# A minibinder against a Knr4/Smi1-like domain-containing protein

The target is a Knr4/Smi1-like domain-containing protein from Alphaproteobacteria.

Target sequence: MTPEDRKSLLVDFNGNPPATPASLRLFEMTAGLALPQDYVDFLRYENGGEGFIGSAYLILWRVEELLELNRAYQVTDYAPGLLLFGSDGGGEAFAFDRRSDIAPVVLVPFVGMDLKLIRPLASTFTAFLEAMPRLSI

Starting binder sequence: DLERRRRRYRRFRFKRFVKSFEEILENGGPNNLKLIRSFKAYAFHFLYGGSPSSSGSSFTDDEKEFIRSVLEYLEEKIKKN

Here is the predicted structure of the unmutated complex.
């Protein structure tokens, strides 16, 4: 995704200030995991945010919130291998499925969270953003 | 206009929250501790979400009060089980 395409896609999205290298390193050290590079690049552009991508609604959490939110939702108990990173604002969570090395983006409900309820969305975070305007959620 | 879209979407989000809670109550959910805990986490972050632009400040005072009341109800259910 080019910077121009990114700006166009995010025109109605209220992004947070960029994540610092320190906050990203702290996440990786405390979580004991590496984030997908295209997601890291996005966080360095905007550290999450909320708004419209086309007609769809997107909530992306700040990197500093990821571990606490995944712990609060008890993801390791209910959907082991997922790392939640955001929401559609209507009860569905977006997650990286880290059971695969490519960590594709999937959809999973917050309430009654279970690996059996996963819906595949995209192979990468960038592909997920580009597909958002056309997703039926 | 963007502000109108945000208000309309906030109303949609709140309606879906209420419906999800009603489904919990109707389907024996108050006795399902796993479901109650997951809904409490959802309700908490629904109200207090981390984005400055998306925080609970976008909900009306009445909407916030309802969500807080749901949180209190869920906390009591967890404490009693």
């Amino acid at each position: 995704m080019t910077p121009e395409d990114r700006k166009s896609l995010l025109v109605d999205f209220n992004g947070n200030p960029p994540a610092t290298p320190a906050s990203l390193r702290l996440f990786e050290m405390t979580a004991g995991l590496a984030l997908p590079q295209d997601y890291v690049d996005f966080l360095r552009y905007e550290n999450g945010g909320e708004g419209f991508i086309g007609s769809a609604y997107l909530i992306l959490w700040r990197v500093e919130e990821l571990l606490e939110l995944n712990r609060a939702y008890q993801v390791t108990d209910y959907a082991p291998g997922l790392l939640l990173f955001g929401s559609d604002g209507g009860g569905e969570a977006f997650a990286f499925d880290r059971r695969s090395d490519i960590a594709p983006v999937v959809l999973v409900p917050f309430v009654g969270m279970d690996l059996k309820l996963i819906r595949p969305l995209a192979s990468t975070f960038t592909a997920f953003l580009e597909a958002m305007p056309r997703l039926s959620i | 206009d963007l502000e109108r879209r945000r208000r309309r979407y906030r109303r949609f989000r709140f309606k879906r929250f209420v419906k999800s809670f009603e489904e919990i109550l109707e389907n024996g959910g108050p006795n399902n501790l796993k479901l109650i805990r997951s809904f409490k986490a959802y309700a908490f972050h629904f109200l207090y979400g981390g984005s400055p632009s998306s925080s609970g400040s976008s909900f009306t005072d009445d909407e916030k009060e309802f969500i807080r009341s749901v949180l209190e109800y869920l906390e009591e259910k967890i404490k009693k089980n």

No experiment stands behind the structures or binding outcomes given here; all are predictions.

## Trial 1: R6Y and Y9M

The R6Y/Y9M variant is predicted to have higher affinity than the starting design. In binder helix 1, Arg6 only grazes target Phe52, whereas Tyr6 lies against target Glu50, Gly51, Phe52 and Tyr57 and hydrogen-bonds to the Glu50 backbone. Binder Met9 keeps the old tyrosine's packing against target Phe52 and Tyr57 but loses its bond to the target's Asp88 backbone. Fuller coverage of this aromatic patch may explain the gain. The variant becomes the reference, the best design so far, on which subsequent substitutions are made and judged.

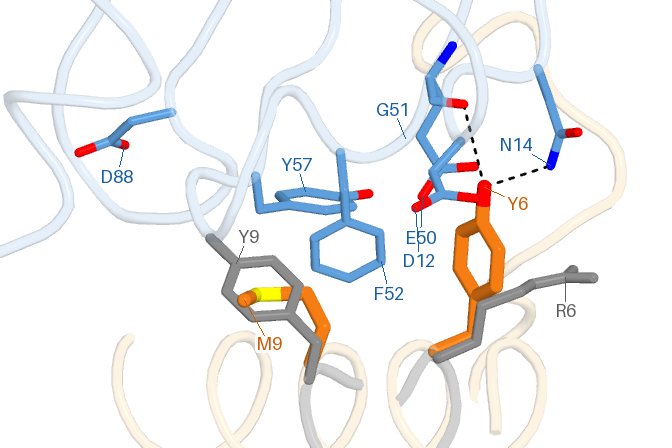
R6Y and Y9M near target Glu50, Phe52 and Tyr57, with old side chains gray, new ones orange and target residues blue. Each close-up shows one of several predicted models, with close polar atoms joined by dashes; the discussion ignores those that don't recur across predictions.

## Trial 2: R13I and S51K

For R13I with S51K, the computed change in binding is negligible. Binder Ile13 packs against target Tyr57 and Gly89 as arginine does, but cannot hydrogen-bond to the Gly89 backbone, suggesting that this bond is dispensable. Binder position 51 makes only glancing contact with either side chain. The reference is unchanged.

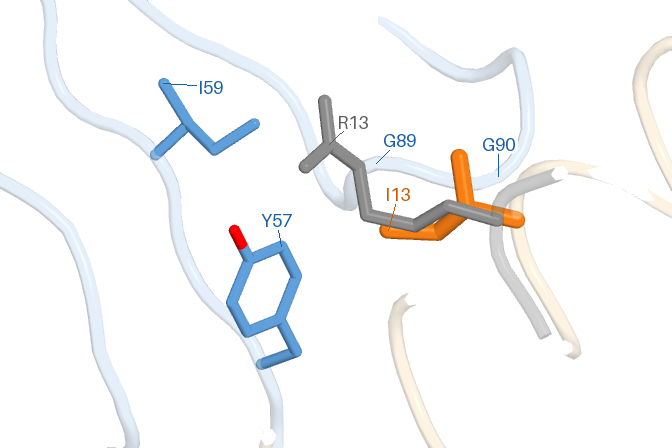
R13I beside target Tyr57 and Gly89.

## Trial 3: F12Y and R16K

Together, F12Y and R16K are modelled as stabilizing the complex. Neither original binder residue has a persistent target contact. Lys16 now rests against target Gly90, where the absence of a side chain permits close approach, and binder Tyr12 brushes target Ile137. Elsewhere, binder Arg13 and Ser51 gain hydrogen bonds to target Tyr57 and Asn16, respectively. Credit cannot be divided between the substitutions, and both enter the reference.

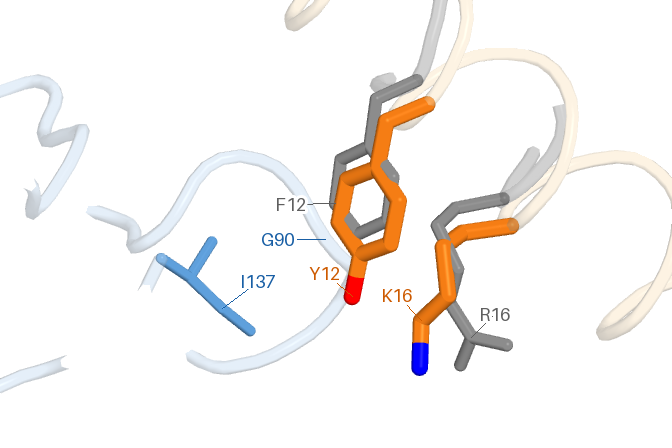
R16K and F12Y with target Gly90 and Ile137.

## Trial 4: S38Q and Y48R

According to the model, S38Q with Y48R probably enhances recognition of the target. In binder helix 2, Gln38 preserves serine's hydrogen bond to the backbone of target Gly112, and its greater length adds packing against target Tyr78, Val111 and Gly112. Binder position 48 has no settled contact before or after. The glutamine is thus the likelier contributor, although it is not tested alone. Both are carried forward.

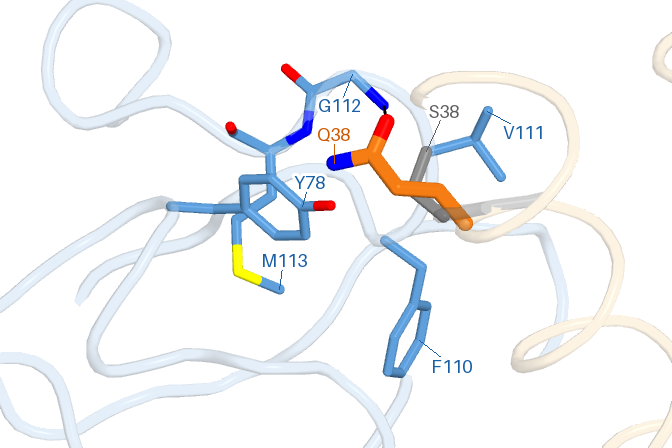
S38Q among target Tyr78, Val111 and Gly112.

## Trial 5: R5Q and K16L

The R5Q/K16L variant is expected to bind far worse than the reference and is discarded. Binder Gln5 still meets target Phe52, but arginine's salt bridge to target Asp12 and hydrogen bond to the target's Gly54 backbone disappear. Binder Leu16 stays against target Gly90 without lysine's backbone hydrogen bond, and binder Tyr6 loses its bond to target Glu50. Packing alone apparently cannot replace this set of polar interactions.

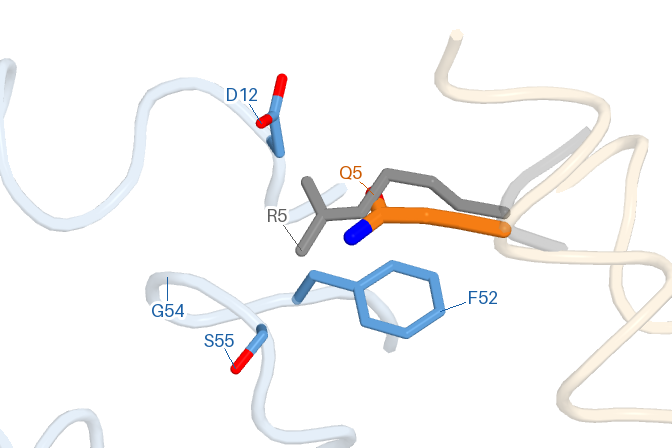
R5Q with target Asp12, Phe52 and Gly54.

## Trial 6: L35Q and Y42L

The pair L35Q and Y42L is predicted to lower affinity sharply. Binder Tyr42 spans target Gly91, Phe110 and Val111 and hydrogen-bonds to the Gly91 backbone. Leucine, shorter and lacking a hydroxyl, retains only Phe110. Since binder Gln35 maintains contact with target Val111, the missing tyrosine is the more plausible cause. Neither substitution is kept.

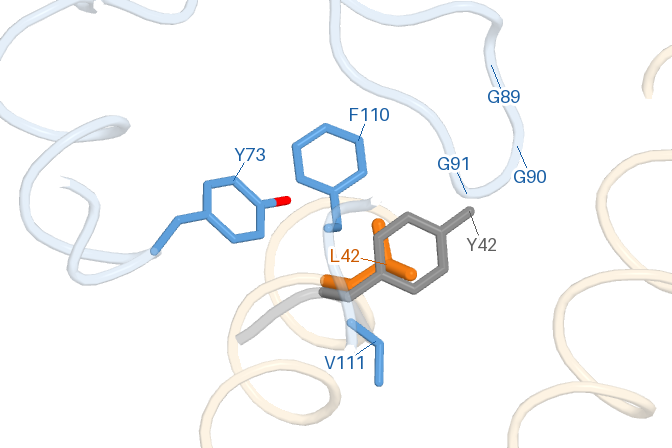
Y42L beside target Gly91, Phe110 and Val111.

## Trial 7: Y6D and Y42S

For Y6D with Y42S, computed binding falls steeply, and the reference stands. The binder cannot be placed reliably, so its new contacts are unknown. The substitutions remove an aromatic ring from each helix, one formerly against target Phe52 and the other against target Phe110 and Val111, which may leave both helices poorly anchored.

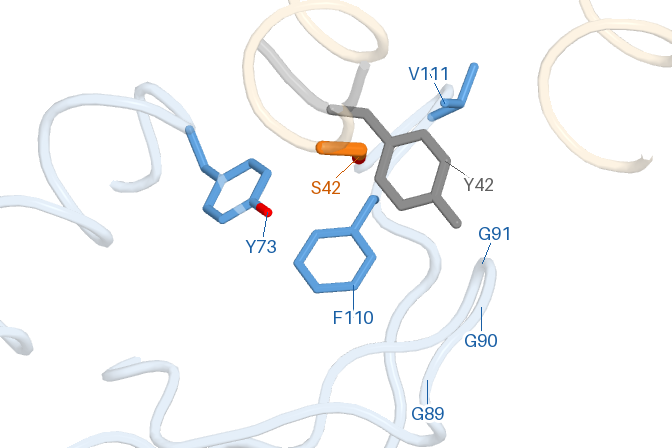
The Y42S site with target Gly91, Phe110 and Val111.

## Trial 8: R13Y and Y42S

The modelled verdict on R13Y with Y42S is strong destabilization of the complex. Binder Tyr13 packs along target Tyr57 and Asp88 through Gly90, bonding to the Asp88 backbone. Binder Ser42, however, scarcely reaches target Tyr73 and Phe110, and binder His45 loses its packing against target Leu69 and Tyr73. New contacts on helix 1 seem unable to offset a loosened helix 2. The pair is dropped.

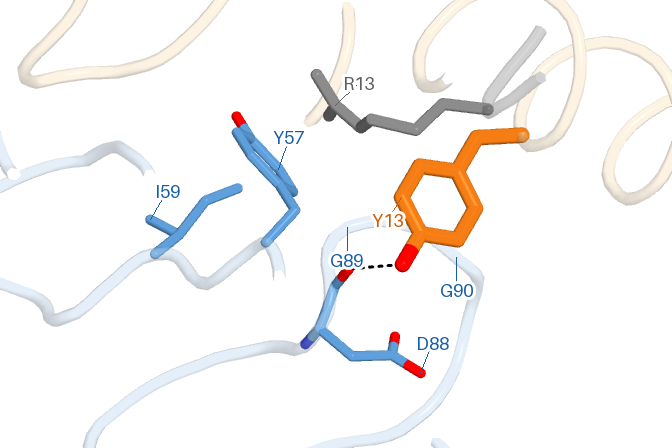
R13Y with target Tyr57, Asp88, Gly89 and Gly90.

## Trial 9: L35K and F39E

In the model, L35K with F39E probably impairs recognition severely. Binder Leu35 and Phe39 both pack against target Val111, while their charged replacements only skim it. Valine offers no partner for a charge, so the loss of nonpolar cover is a reasonable explanation. Binder Arg13 also exchanges its bond to target Gly89 for a salt bridge with target Glu50. The reference is retained.

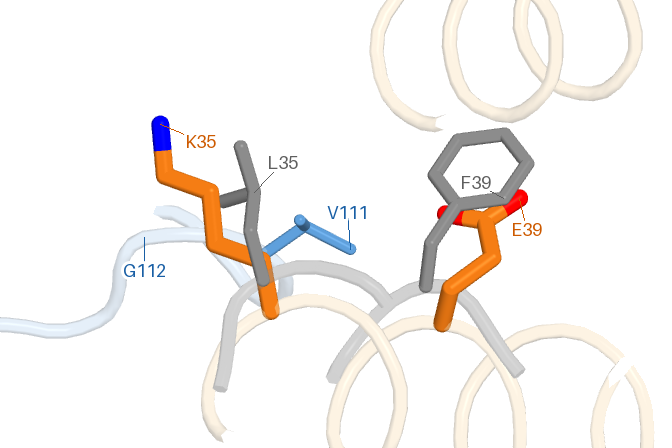
L35K and F39E near target Val111 and Gly112.

## Trial 10: Y6K and Q38L

The Y6K/Q38L variant is expected to bind much more weakly and is set aside. Binder Lys6 keeps only a faint contact with target Phe52. Binder Leu38 packs against target Tyr73 and Tyr78 but gives up target Val111 and Gly112, including the backbone hydrogen bond that both serine and glutamine supply. Either substitution could contribute.

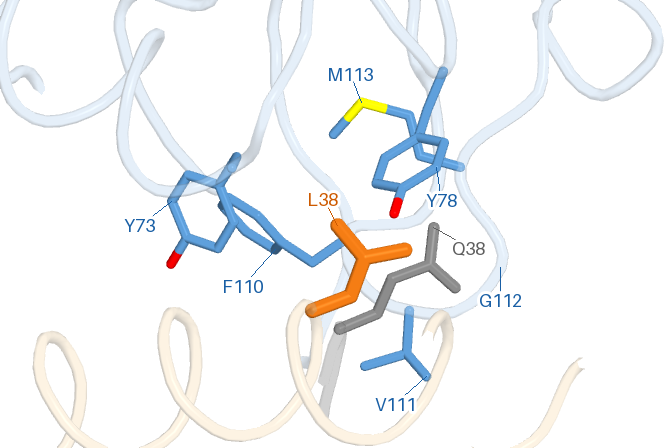
Q38L among target Tyr73, Tyr78, Val111 and Gly112.

## Trial 11: R5F and F39M

Combining R5F and F39M is predicted to reduce affinity greatly. Binder Phe5 packs against target Phe52, but its ring cannot reproduce arginine's polar bonds to target Asp12 and Gly54. Nearby, binder Leu2 and Tyr6 also lose contacts. Binder Met39 still meets target Val111, which points toward position 5 as the larger problem. Neither substitution is adopted.

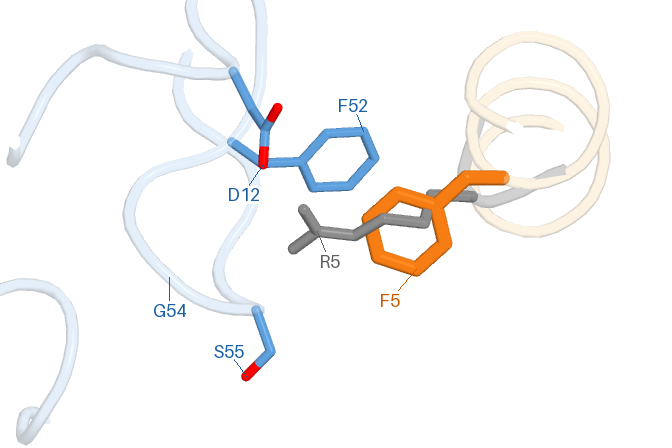
R5F beside target Asp12, Phe52 and Gly54.

## Trial 12: Y6L and L35D

With Y6L and L35D, computed binding is essentially unchanged, and the reference stays. Binder Leu6 retains packing against target Phe52 while losing target Glu50 and Gly51, and binder Asp35 remains against target Val111. Binder Gly50 and Ser51 gain hydrogen bonds to target Trp61 and Glu65, respectively, which may compensate. Tyrosine therefore appears replaceable at binder position 6, and a charge at position 35 can be tolerated.

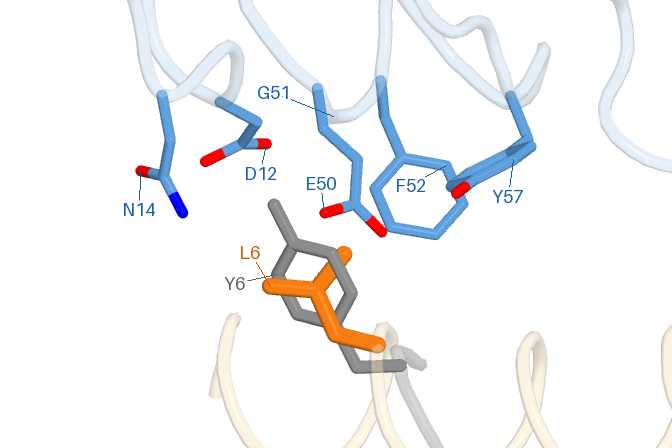
Y6L with target Glu50, Gly51 and Phe52.

## Trial 13: K34P and P52S

Together, K34P and P52S are modelled as neutral for binding. Binder Lys34 packs against target Tyr78, which proline only brushes. At binder position 52, marginal contact with target Arg62 and Glu65 gives way to equally marginal contact with target Asn16. Both positions seem peripheral, and the reference is kept.

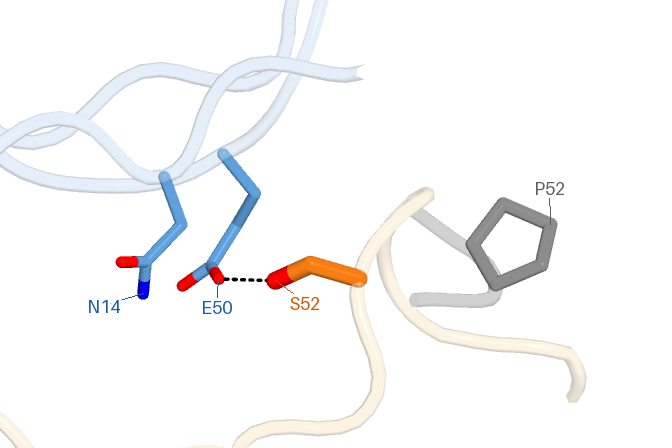
P52S near target Asn14 and Glu50, with the old binder superimposed on the new pose.

## Trial 14: I24F and A41G

By the model's account, I24F with A41G probably impairs recognition. Binder position 24 hardly reaches target Val111 in either form. Binder Gly41 lacks the methyl group that alanine sets against target Tyr73, and glycine also tends to weaken helices. Contacts along binder helix 1 rearrange as well, with Arg5 leaving target Phe52 and Gly54, so the cause may not be local. The variant is not retained.

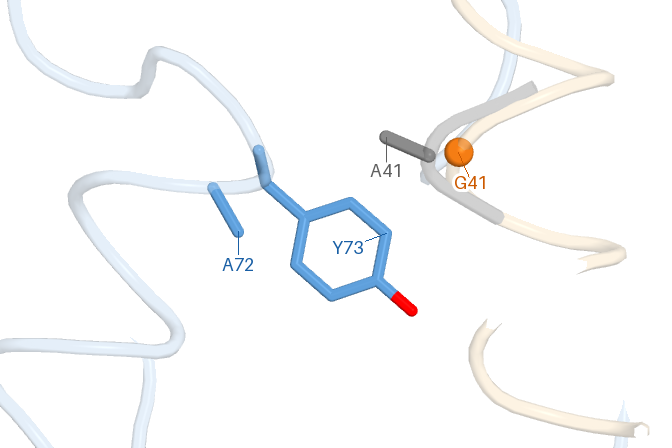
A41G opposite target Ala72 and Tyr73.

## Trial 15: R5N and Q38Y

The R5N/Q38Y variant is expected to bind far less well and is discarded. No dependable bound arrangement emerges, so only the former contacts offer clues. Binder Asn5 is uncharged and cannot form the salt bridge to target Asp12, while a bulky Tyr38 may fit poorly where glutamine bonds to the backbone of target Gly112.

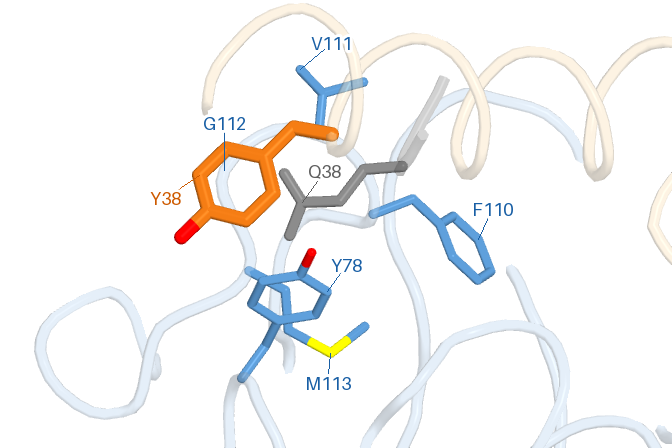
The Q38Y site with target Tyr78, Val111 and Gly112.

## Trial 16: R13H and H45S

The combination of R13H and H45S is predicted to preserve affinity. Binder His13 keeps the packing against target Tyr57 and Gly89 and replaces arginine's hydrogen bonds with one to the backbone of target Asp88. Binder Ser45 trades histidine's packing against target Leu69 and Tyr73 for a hydrogen bond to Tyr73. Binder Arg10 also engages target Glu50 and Tyr57. These exchanges seem to balance, and the reference remains.

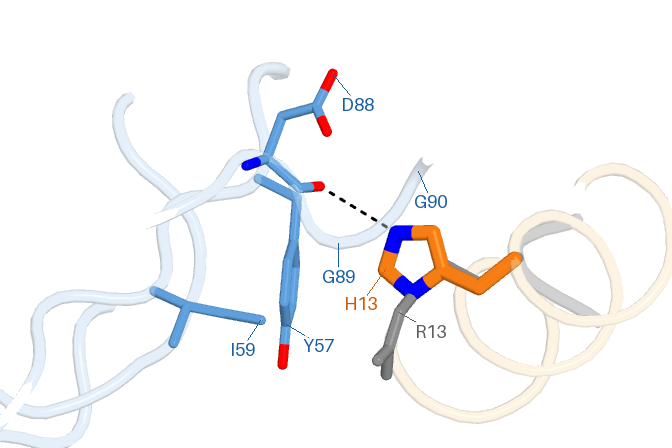
R13H beside target Tyr57, Asp88 and Gly89.

## Trial 17: R5I and A41L

For R5I with A41L, the computed change is a large decrease in binding. Binder Ile5 keeps contact with target Phe52 but forms no bonds to target Asp12 or Gly54. Binder Leu41 extends its packing from target Tyr73 to Ala72 as well. The recurring loss of the arginine is the likelier cause, and the pair is dropped.

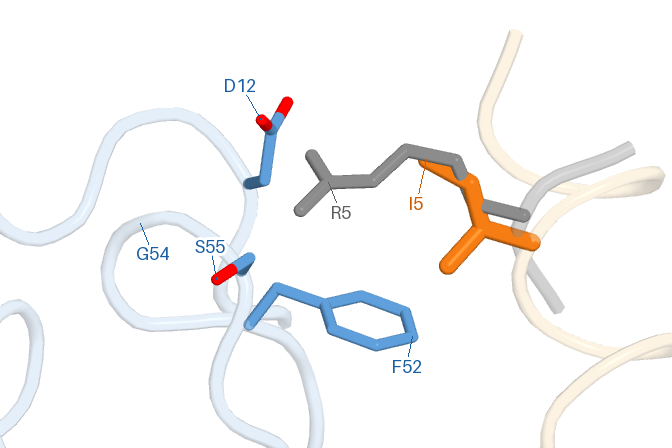
R5I with target Asp12, Phe52 and Gly54.

## Trial 18: F39W and S54G

The modelled verdict on F39W with S54G is destabilization of the complex. Binder Trp39 packs against target Val111 just as phenylalanine does, gaining no new partner for its extra bulk. In the binder's loop, Gly54 loses serine's hydrogen bond to target Glu50. That loss, greater loop flexibility or an awkward fit of the larger ring could be responsible. The reference stands.

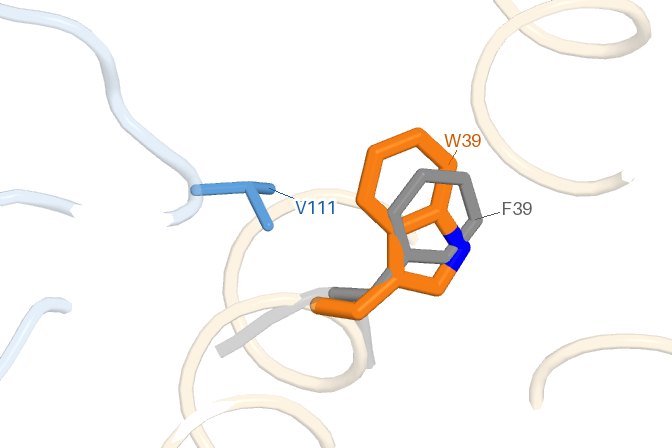
F39W against target Val111.

## Trial 19: G49R and P52E

According to the model, G49R with P52E probably enhances recognition. Binder Gly49 has no lasting target contact, whereas Arg49 lies against target Ile59 and forms a salt bridge with target Glu65. Arginine's long aliphatic stem and charged tip suit such adjoining nonpolar and acidic groups. Binder Glu52 gives up proline's slight contacts, so the arginine is the more plausible contributor, though it is not isolated. Both substitutions enter the reference.

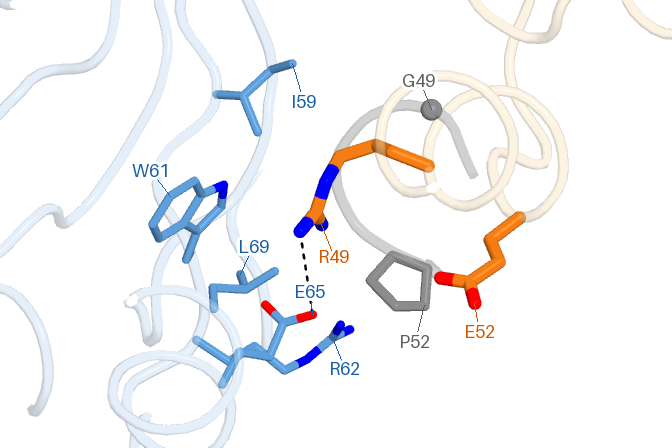
G49R and P52E near target Ile59, Arg62 and Glu65.

## The resulting design

The best design overall is that of trial 19, carrying R6Y, Y9M, F12Y, R16K, S38Q, Y48R, G49R and P52E. It is predicted to bind far better than the starting design, and its interface is modelled with confidence.

Final binder sequence: DLERRYRRMRRYRFKKFVKSFEEILENGGPNNLKLIRQFKAYAFHFLRRGSESSSGSSFTDDEKEFIRSVLEYLEEKIKKN

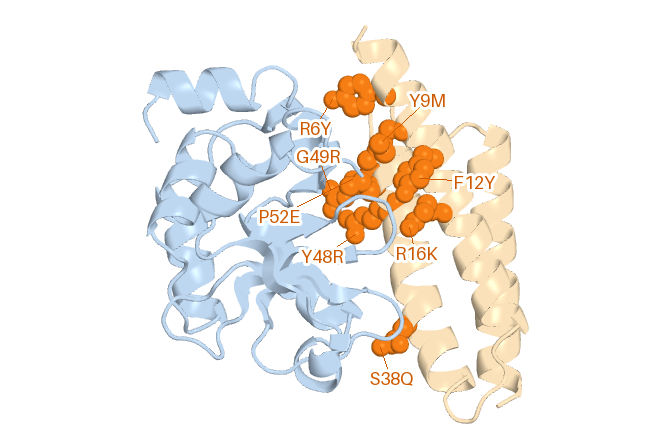
The final complex, with the target pale blue, the binder pale orange and side chains that differ from the start shown as orange spheres.

## What the target wants from a binder

Because the substitutions come in pairs, preferences at single positions are inferences. On binder helix 1, the predictions favor Arg5, which links target Asp12, Phe52 and Gly54. They also favor aromatic or nonpolar side chains at positions 6 and 9 over target Phe52 and Tyr57, and Lys16 beside target Gly90. Binder position 13 accepts arginine, isoleucine or histidine, all of which pack against target Tyr57 and Gly89.

On binder helix 2, the predictions favor side chains that combine packing with a hydrogen bond to the target backbone: Tyr42 at target Gly91, and Gln38 at target Gly112. Binder Phe39 covers target Val111, and binder Ala41 fits against target Tyr73. Binder Arg48 and Arg49 pair with target Glu68 and Glu65 in the final complex. Binder positions 34, 35, 45, 51 and 52 appear more permissive.

Above all, the predictions argue against replacing binder Arg5 or Tyr42, since every variant lacking either fares far worse. More tentatively, they disfavor a charge at binder position 6 or 39, leucine or tyrosine at 38, and glycine at 41 or 54.